Mutations of a minibinder against a redoxin domain-containing protein

The target is a redoxin domain-containing protein from an Actinomycetes bacterium.

Target sequence: MTGCSASSTSNTSDTGYISGDGSTVLVAPEERGEAISLAGETLDGTPLDIASWQGKPVVINLWASWCGPCRSEASELENSYLQFKDQGVEFLGLNTRDGLAAAKAFNERFKVSYPSIRDKDGQLTLVFGNLGPAATPSTIILDSDGRVAARILGPTTESELRVVIAAVLESES

Starting binder sequence: QLSLEELLYIESILEIIFQIAFYYLYLARYYDDSEAEKIIDELFDVLDPPHDYVQEIIYELEEEELNS

Predicted structure:
């Protein structure tokens, strides 16, 4: 499959190339790759392995305290988490290449209530393979089998998350 | 003492530097260039403390403004 890259254009030609702006990608169940393994320590030093959430979709948000648009989306993500947590959807921040104190202050300031794994050197983003984001913020949604089911590049909103998470949930049953 | 506006300006400059550095860290890894990766890591290490300082004061001043 070509054309799932981040190319963002109005389609002005009659080609077989289908693209949105590339910021949001939904992956059909039959096109999903291998399950993702992701484990580390939370910002508080507690071990967390997403294998403990097997059977549940997981929303993973790549962020850093130095990222301005991450600040803009923080409340949108928190509101989405509060909406979906009772539906068996887990949320996880992936705090990438950031200072620990700054990351904790960010979460306290914006009242983020779901955990983040500390990715001090930024290497944990490699687990997403070719769907891995090269920029913050990005949001990856895993289906209940741990496979990448959606990717949102750039800041997101509660309404976009509602649509994308719902699509992933429907694809599972 | 720096005003909130001046601190937000400094923060915006640090963000630009960090976003560019993060993108080049991605490229360094994509091309398996470990020397570039090391240099970029050192840049983050140098800028993390001043960023932490600026952010802490920004949050403090914003909280004071909200409570006044």
């Amino acid at each position: 499959m070509t054309g799932c890259s981040a190319s963002s254009t109005s389609n002005t030609s009659d080609t077989g190339y289908i693209s949105g702006d590339g910021s949001t990608v939904l992956v059909a169940p039959e096109e999903r790759g291998e399950a993702i393994s992701l484990a580390g320590e939370t910002l508080d030093g507690t071990p967390l392995d997403i294998a403990s959430w097997q059977g549940k979709p997981v929303v993973i948000n790549l962020w850093a305290s130095w990222c301005g648009p991450c600040r803009s989306e923080a409340s949108e993500l928190e509101n989405s988490y509060l909406q979906f947590k009772d539906q068996g959807v887990e949320f996880l921040g992936l705090n990438t290449r950031d200072g620990l104190a700054a990351a904790k202050a960010f979460n306290e300031r914006f009242k983020v209530s779901y955990p983040s794994i500390r990715d001090k050197d930024g290497q944990l983003t490699l687990v997403f393979g070719n769907l891995g984001p090269a920029a913050t913020p990005s949001t990856i949604i895993l289906d209940s089998d741990g496979r990448v089911a959606a990717r949102i590049l750039g800041p997101t909103t509660e309404s976009e998350l509602r649509v994308v998470i719902a699509a992933v949930l429907e694809s599972e049953s | 003492q720096l005003s909130l506006e001046e601190l937000l300006y400094i923060e915006s400059i640090l963000e630009i530097i960090f976003q560019i550095a993060f993108y080049y860290l991605y490229l360094a890894r994509y091309y398996d260039d470990s020397e570039a990766e090391k240099i970029i890591d050192e840049l983050f290490d140098v800028l993390d403390p001043p960023h932490d300082y600026v952010q802490e004061i920004i949050y403090e001043l914003e909280e004071e403004e909200l409570n006044s």

All structures here are computed, and every statement about binding is a prediction drawn from those models rather than a measurement.

The first mutant, F18D+F22L, alters two aromatic residues on helix 1 of the binder. F18 rests against target W66, and F22 sits among target L62, W66, T96, R97, A134 and A135. Predicted binding is much weaker, and the mutant cannot be placed reliably on the target. A charge beside the tryptophan and a smaller side chain at 22 could each spoil the nonpolar fit, but their effects cannot be separated here.

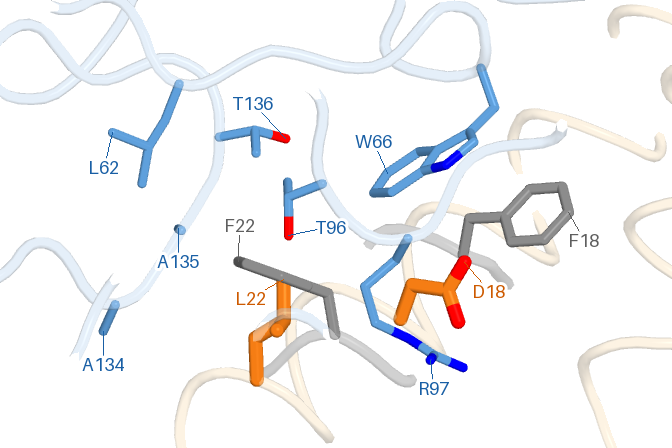
F18D+F22L near target L62, W66, T96, R97 and A134, with old side chains in gray, new ones in orange and target residues in blue. Only one of the repeated predictions is pictured each time, with dashes for its possible hydrogen bonds; the text goes by what most predictions agree on, which may be fewer bonds.

R29S lies further along helix 1, where the arginine hydrogen bonds to the backbone of target D121 and G122 and leans on Q123. The mutation is predicted to weaken binding greatly, and it leaves the binder's position uncertain. Serine is probably too short to reach this target loop.

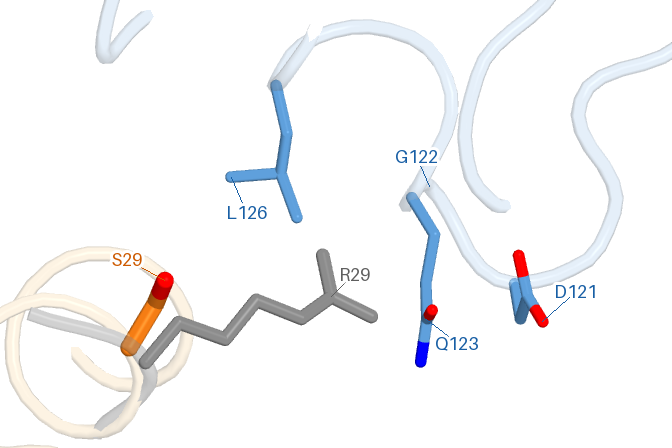
R29S, overlaid on the earlier design's pose, with target D121, G122, Q123 and L126.

E15K reverses the charge of a helix 1 residue that touches target W66 and C67 and hydrogen bonds to the backbone of G68. Predicted binding falls sharply, with no dependable model of the complex. Lysine cannot accept a hydrogen bond as glutamate can, and its positive charge may be repelled by the nearby target R71.

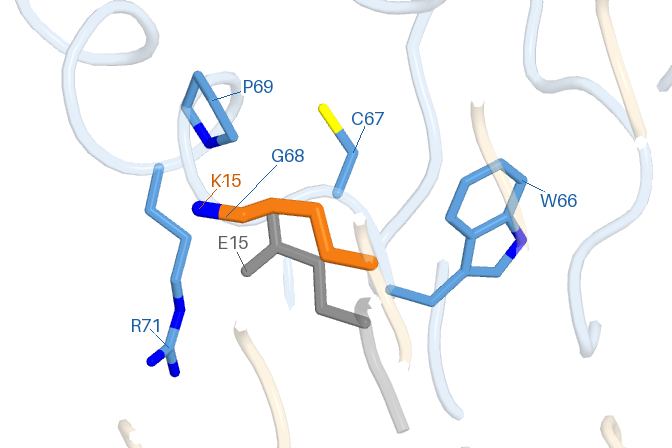
E15K with target W66, C67, G68, P69 and R71.

On helix 2 of the binder, D45A replaces an aspartate that forms a salt bridge with target R97. This mutant is predicted to bind more weakly, and its placement is unresolved. Binder D41 and D48 pair with the same arginine, but they apparently do not make up for the missing charge.

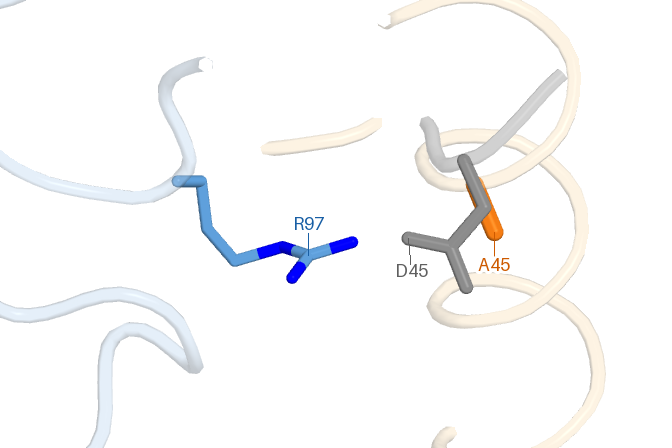
D45A with target R97.

F22I changes only the binder phenylalanine lodged among target L62, W66, T96, R97, A134 and A135. Predicted binding is far weaker, and no trustworthy arrangement of the two chains emerges. Isoleucine is also nonpolar, so that property alone seems insufficient. The site probably needs the reach and flat face of an aromatic ring.

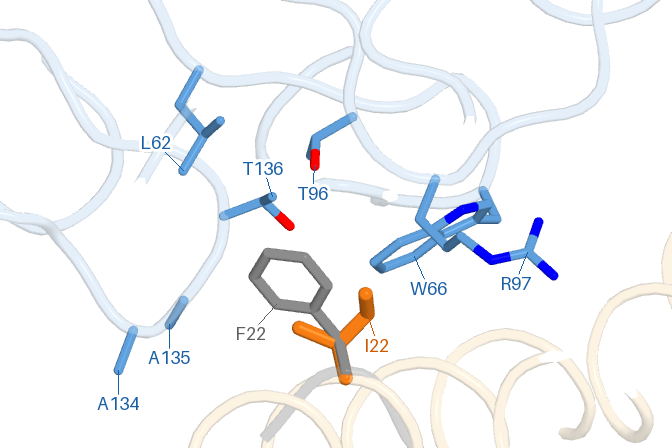
F22I, overlaid on the earlier design's pose, with target L62, W66, T96, R97, A134 and A135.

E15M+F44L+D52K spans both binder helices. E15 meets target W66, C67 and the G68 backbone, F44 lies against target W66 and R97, and D52 only grazes target A101 and A102. The combination is predicted to weaken binding severely, and the models give no firm contacts. Loss of the acid at 15 or of the ring at 44 could be responsible, and a contribution from K52 cannot be excluded.

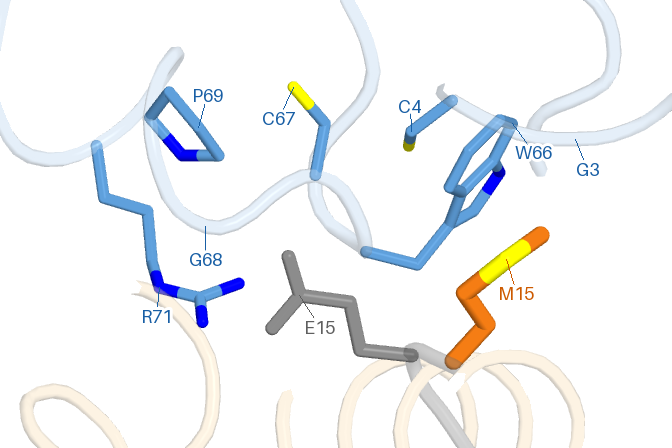
E15M with target W66, C67, G68, P69 and R71.

In Q19L+D45G+Y59L, the binder glutamine being replaced touches target W66 and hydrogen bonds to both the side chain and backbone of T136. D45 pairs with target R97, and Y59 covers target A105, F106, R109 and F110. Predicted binding is much weaker, with no reliable placement. The leucines offer neither the amide at 19 nor the ring at 59, while glycine removes a charge and tends to destabilize helices. Any of these may contribute.

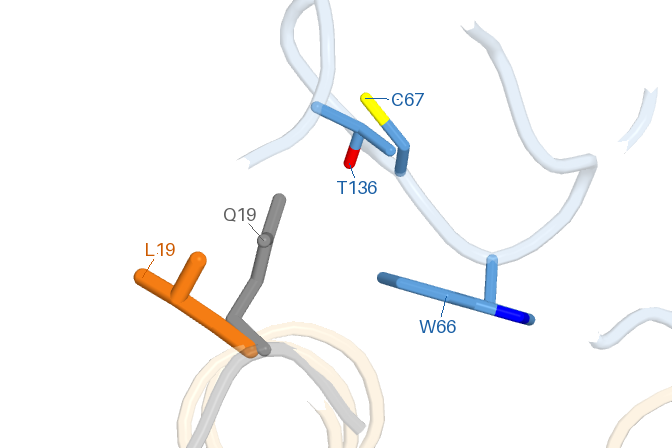
Q19L, overlaid on the earlier design's pose, with target W66, C67 and T136.

Q19V+F44S+D52E again involves the binder glutamine bonded to target T136, along with the phenylalanine against target W66 and R97 and the aspartate at the fringe of target A101 and A102. A large loss of binding is predicted, and the complex is poorly defined. Valine has no polar side chain for T136, and serine would leave much of the space beside W66 empty. These are plausible causes, although neither is isolated.

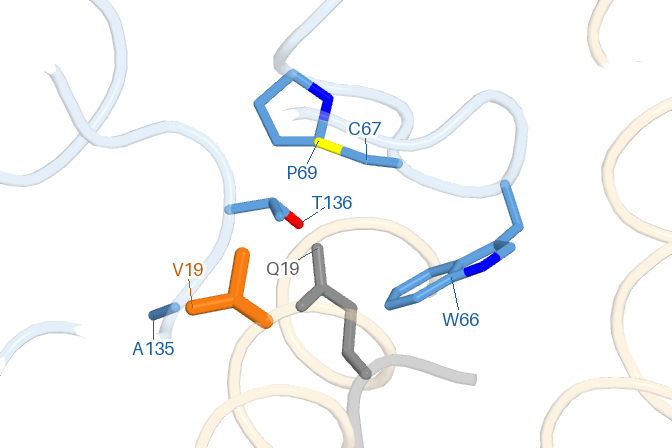
Q19V with target W66, C67, P69, A135 and T136.

F22Y+Y26H changes two rings a turn apart on helix 1. F22 occupies the site beside target W66 and T96, and Y26 rests on target A134. The pair is predicted to strengthen binding, and this mutant replaces the starting binder as the working design. Y22 keeps most of the phenylalanine's contacts, trades target L62 for T136 and adds a hydrogen bond to T96. H26 still meets A134, while binder E15 loses contact with W66. Keeping the ring at 22 while adding a hydroxyl is a likely benefit, but H26 may share the credit.

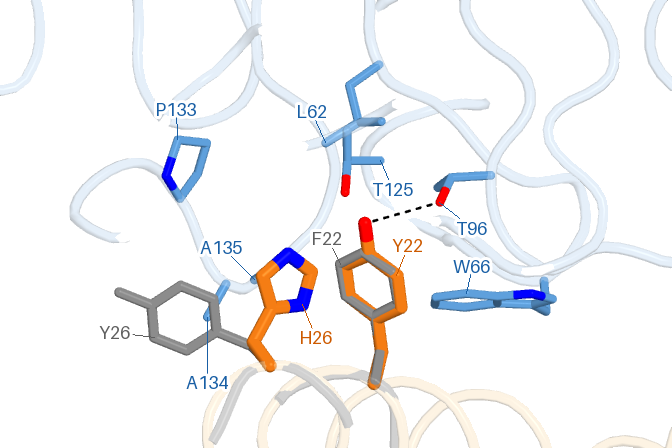
F22Y+Y26H with target L62, W66, T96, T125, A134 and A135.

D41S is made in this working design, at a helix 2 residue that holds target R97 through a salt bridge and a backbone hydrogen bond. Predicted binding is weaker. The backbone bond survives and binder L25 comes into contact with R97, but the salt bridge is gone. As with D45A, the result suggests that this arginine is best surrounded by negative charge.

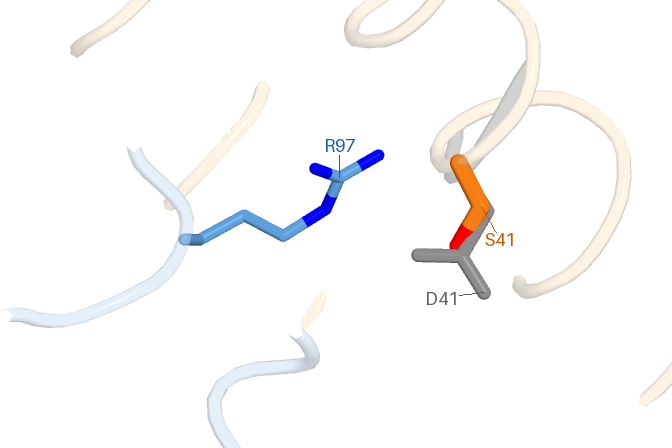
D41S with target R97.

F18W+Y22N+H51Y alters three binder residues that border target W66. Y22 also hydrogen bonds to target T96, and H51, on helix 2, also touches target S65. The mutant is predicted to bind far more weakly and has no well-determined position. Losing the ring at 22 is a reasonable suspect, given F22I, although the larger rings at 18 and 51 might also crowd the tryptophan.

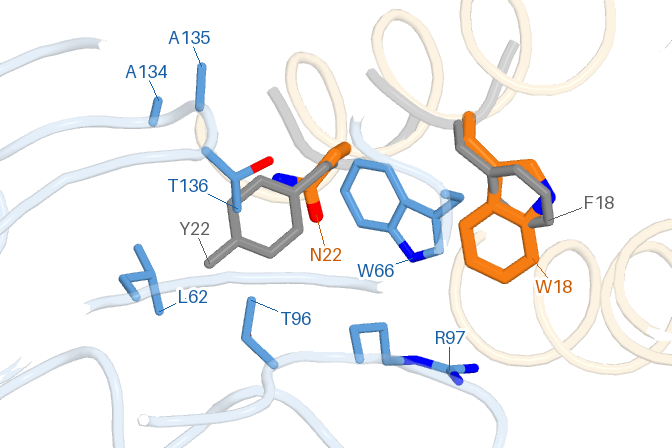
F18W+Y22N, overlaid on the earlier design's pose, with target L62, W66, T96, R97 and A134.

R29N+D41E+Q55Y replaces the binder arginine at the target D121 to Q123 loop, an aspartate paired with target R97, and a helix 2 glutamine that rests on target A102. Predicted binding drops steeply. N29 keeps the hydrogen bond to G122 and touches Q123 and L126, but loses D121. E41 retains its charge yet only brushes R97 and D121, and Y55 skims the target surface around A102 and F106. Binder Y22 and L25 gain contact with target L62 and R97, respectively, while H51 loses target S65 and Y59 loses target A105. The shorter residue at 29 and the lost salt bridge at 41 may both matter.

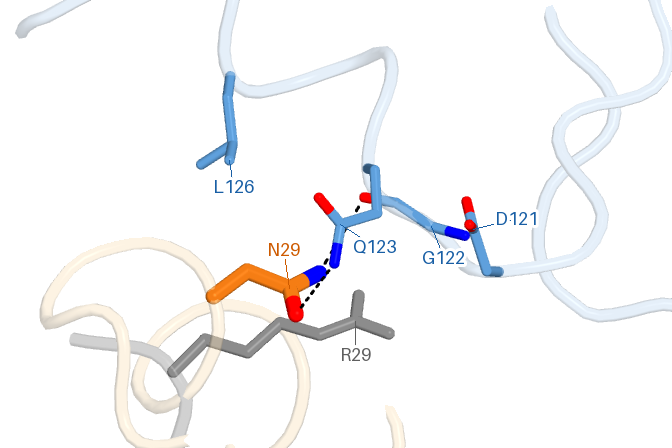
R29N with target D121, G122, Q123 and L126.

D52H changes a helix 2 aspartate that makes only glancing contact with target G99, A101 and A102. Predicted binding is stronger, so H52 joins Y22 and H26 in the working design. The histidine settles against A101 and A102, and binder Q55 gains a hydrogen bond to the A102 backbone. A largely uncharged ring probably suits these small nonpolar residues better than a carboxylate does.

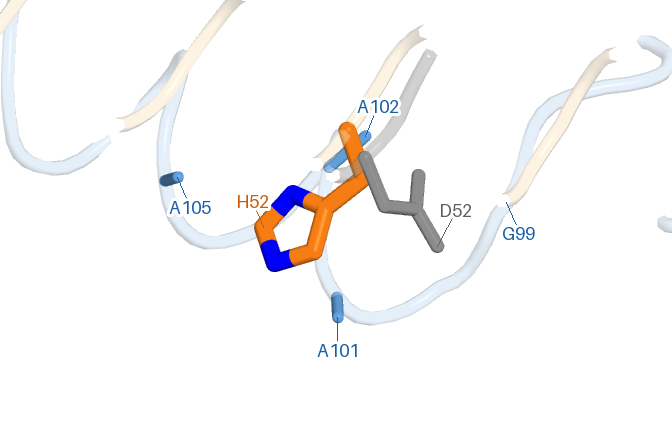
D52H with target G99, A101, A102 and A105.

F44I+Y59F alters two aromatic residues on helix 2, one against target W66 and R97 and the other over target A105, F106, R109 and F110. Together the mutations are predicted to weaken binding greatly, and the binder's placement becomes unreliable. Isoleucine lacks the flat face that F44 offers to the tryptophan and arginine, which may explain the loss. Removal of the hydroxyl at 59 could also play a part.

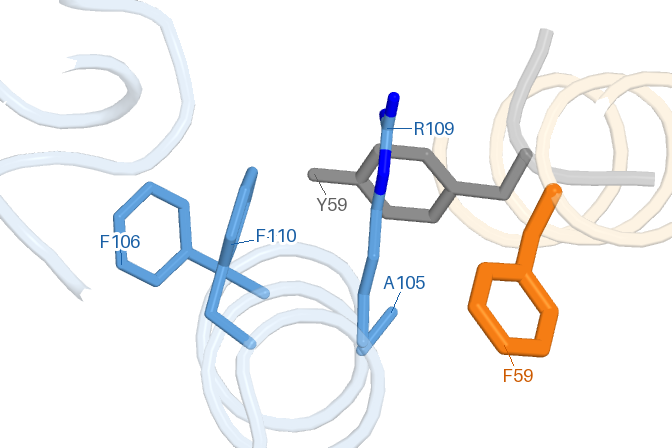
Y59F with target A105, F106, R109 and F110.

E15D+F18L+Y59W shortens the binder acid that contacts target C67 and the G68 backbone, replaces the ring resting on target W66, and enlarges the ring over target A105, F106, R109 and F110. The mutant is predicted to bind more strongly, and all three mutations enter the working design. D15 gives up its contacts with C67 and G68, touches W66 and forms a salt bridge with target R71, against which binder E11 now also lies. L18 keeps the W66 contact, and W59 meets the same residues as the tyrosine did. Binder Q55 leaves target A102 to hydrogen bond with the S65 backbone. The new salt bridge and the broader ring are plausible gains, but no mutant tests either alone.

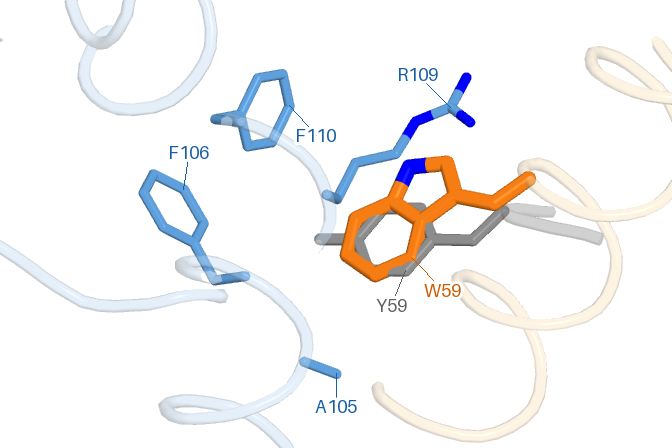
Y59W with target A105, F106, R109 and F110.

R29M replaces the binder arginine, which in the working design hydrogen bonds to the backbone of target D121 and touches Q123. Predicted binding is essentially unchanged, and R29 is retained. Methionine loses the hydrogen bond but lies along G122 and Q123. Set beside R29S, this suggests that side-chain length matters more here than positive charge.

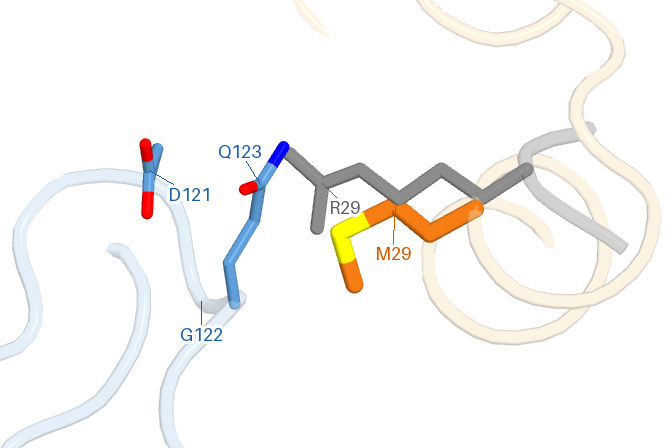
R29M with target D121, G122 and Q123.

I13T changes a helix 1 residue that has no persistent contact with the target. The mutation leaves predicted binding about the same and is not carried forward. Threonine also stays clear of the target, which probably accounts for the lack of effect.

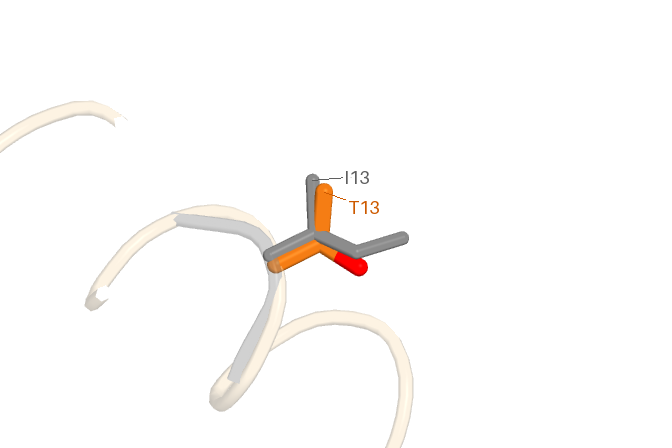
I13T, with no target residue close enough to be drawn.

The best design overall carries E15D+F18L+F22Y+Y26H+D52H+Y59W. Its predicted binding is much stronger than that of the starting binder, and its interface is modelled with confidence. In this model binder H26 also hydrogen bonds to target T125, and binder L25 touches target R97.

Final binder sequence: QLSLEELLYIESILDIILQIAYYYLHLARYYDDSEAEKIIDELFDVLDPPHHYVQEIIWELEEEELNS

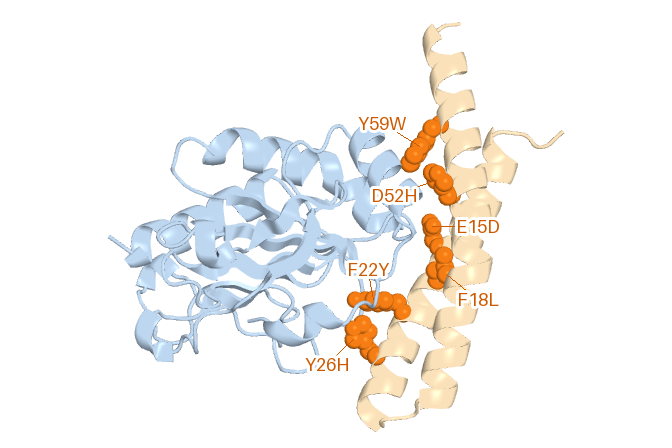
The whole final complex, with the target in pale blue, the binder in pale orange and the side chains that differ from the start as orange spheres.

The predictions favor a binder that encloses target W66 and R97. Around W66, the best design uses L18, Q19, Y22, F44 and H51. Position 22 favors an aromatic ring, with tyrosine able to hydrogen bond to target T96, whereas leucine can serve at 18. The amide of Q19, which bonds to target T136, and the ring of F44 appear worth keeping, although both are replaced only alongside other mutations. Target R97 favors acidic partners, supplied by binder D41, D45 and D48, and removing the charge at 41 or 45 weakens predicted binding.

Toward the edges, the models pair binder E11 and D15 with target R71, and binder E62 with target R109. They favor a long side chain at 29, either arginine or methionine, and histidine at 52 against target A102. Histidine at 26 by target A134 and T125, and tryptophan at 59 over target F106 and F110, are supported only as parts of combined mutants. The changes the predictions most clearly disfavor are lysine at 15, a non-aromatic residue at 22, a short side chain at 29 and loss of the acids around target R97.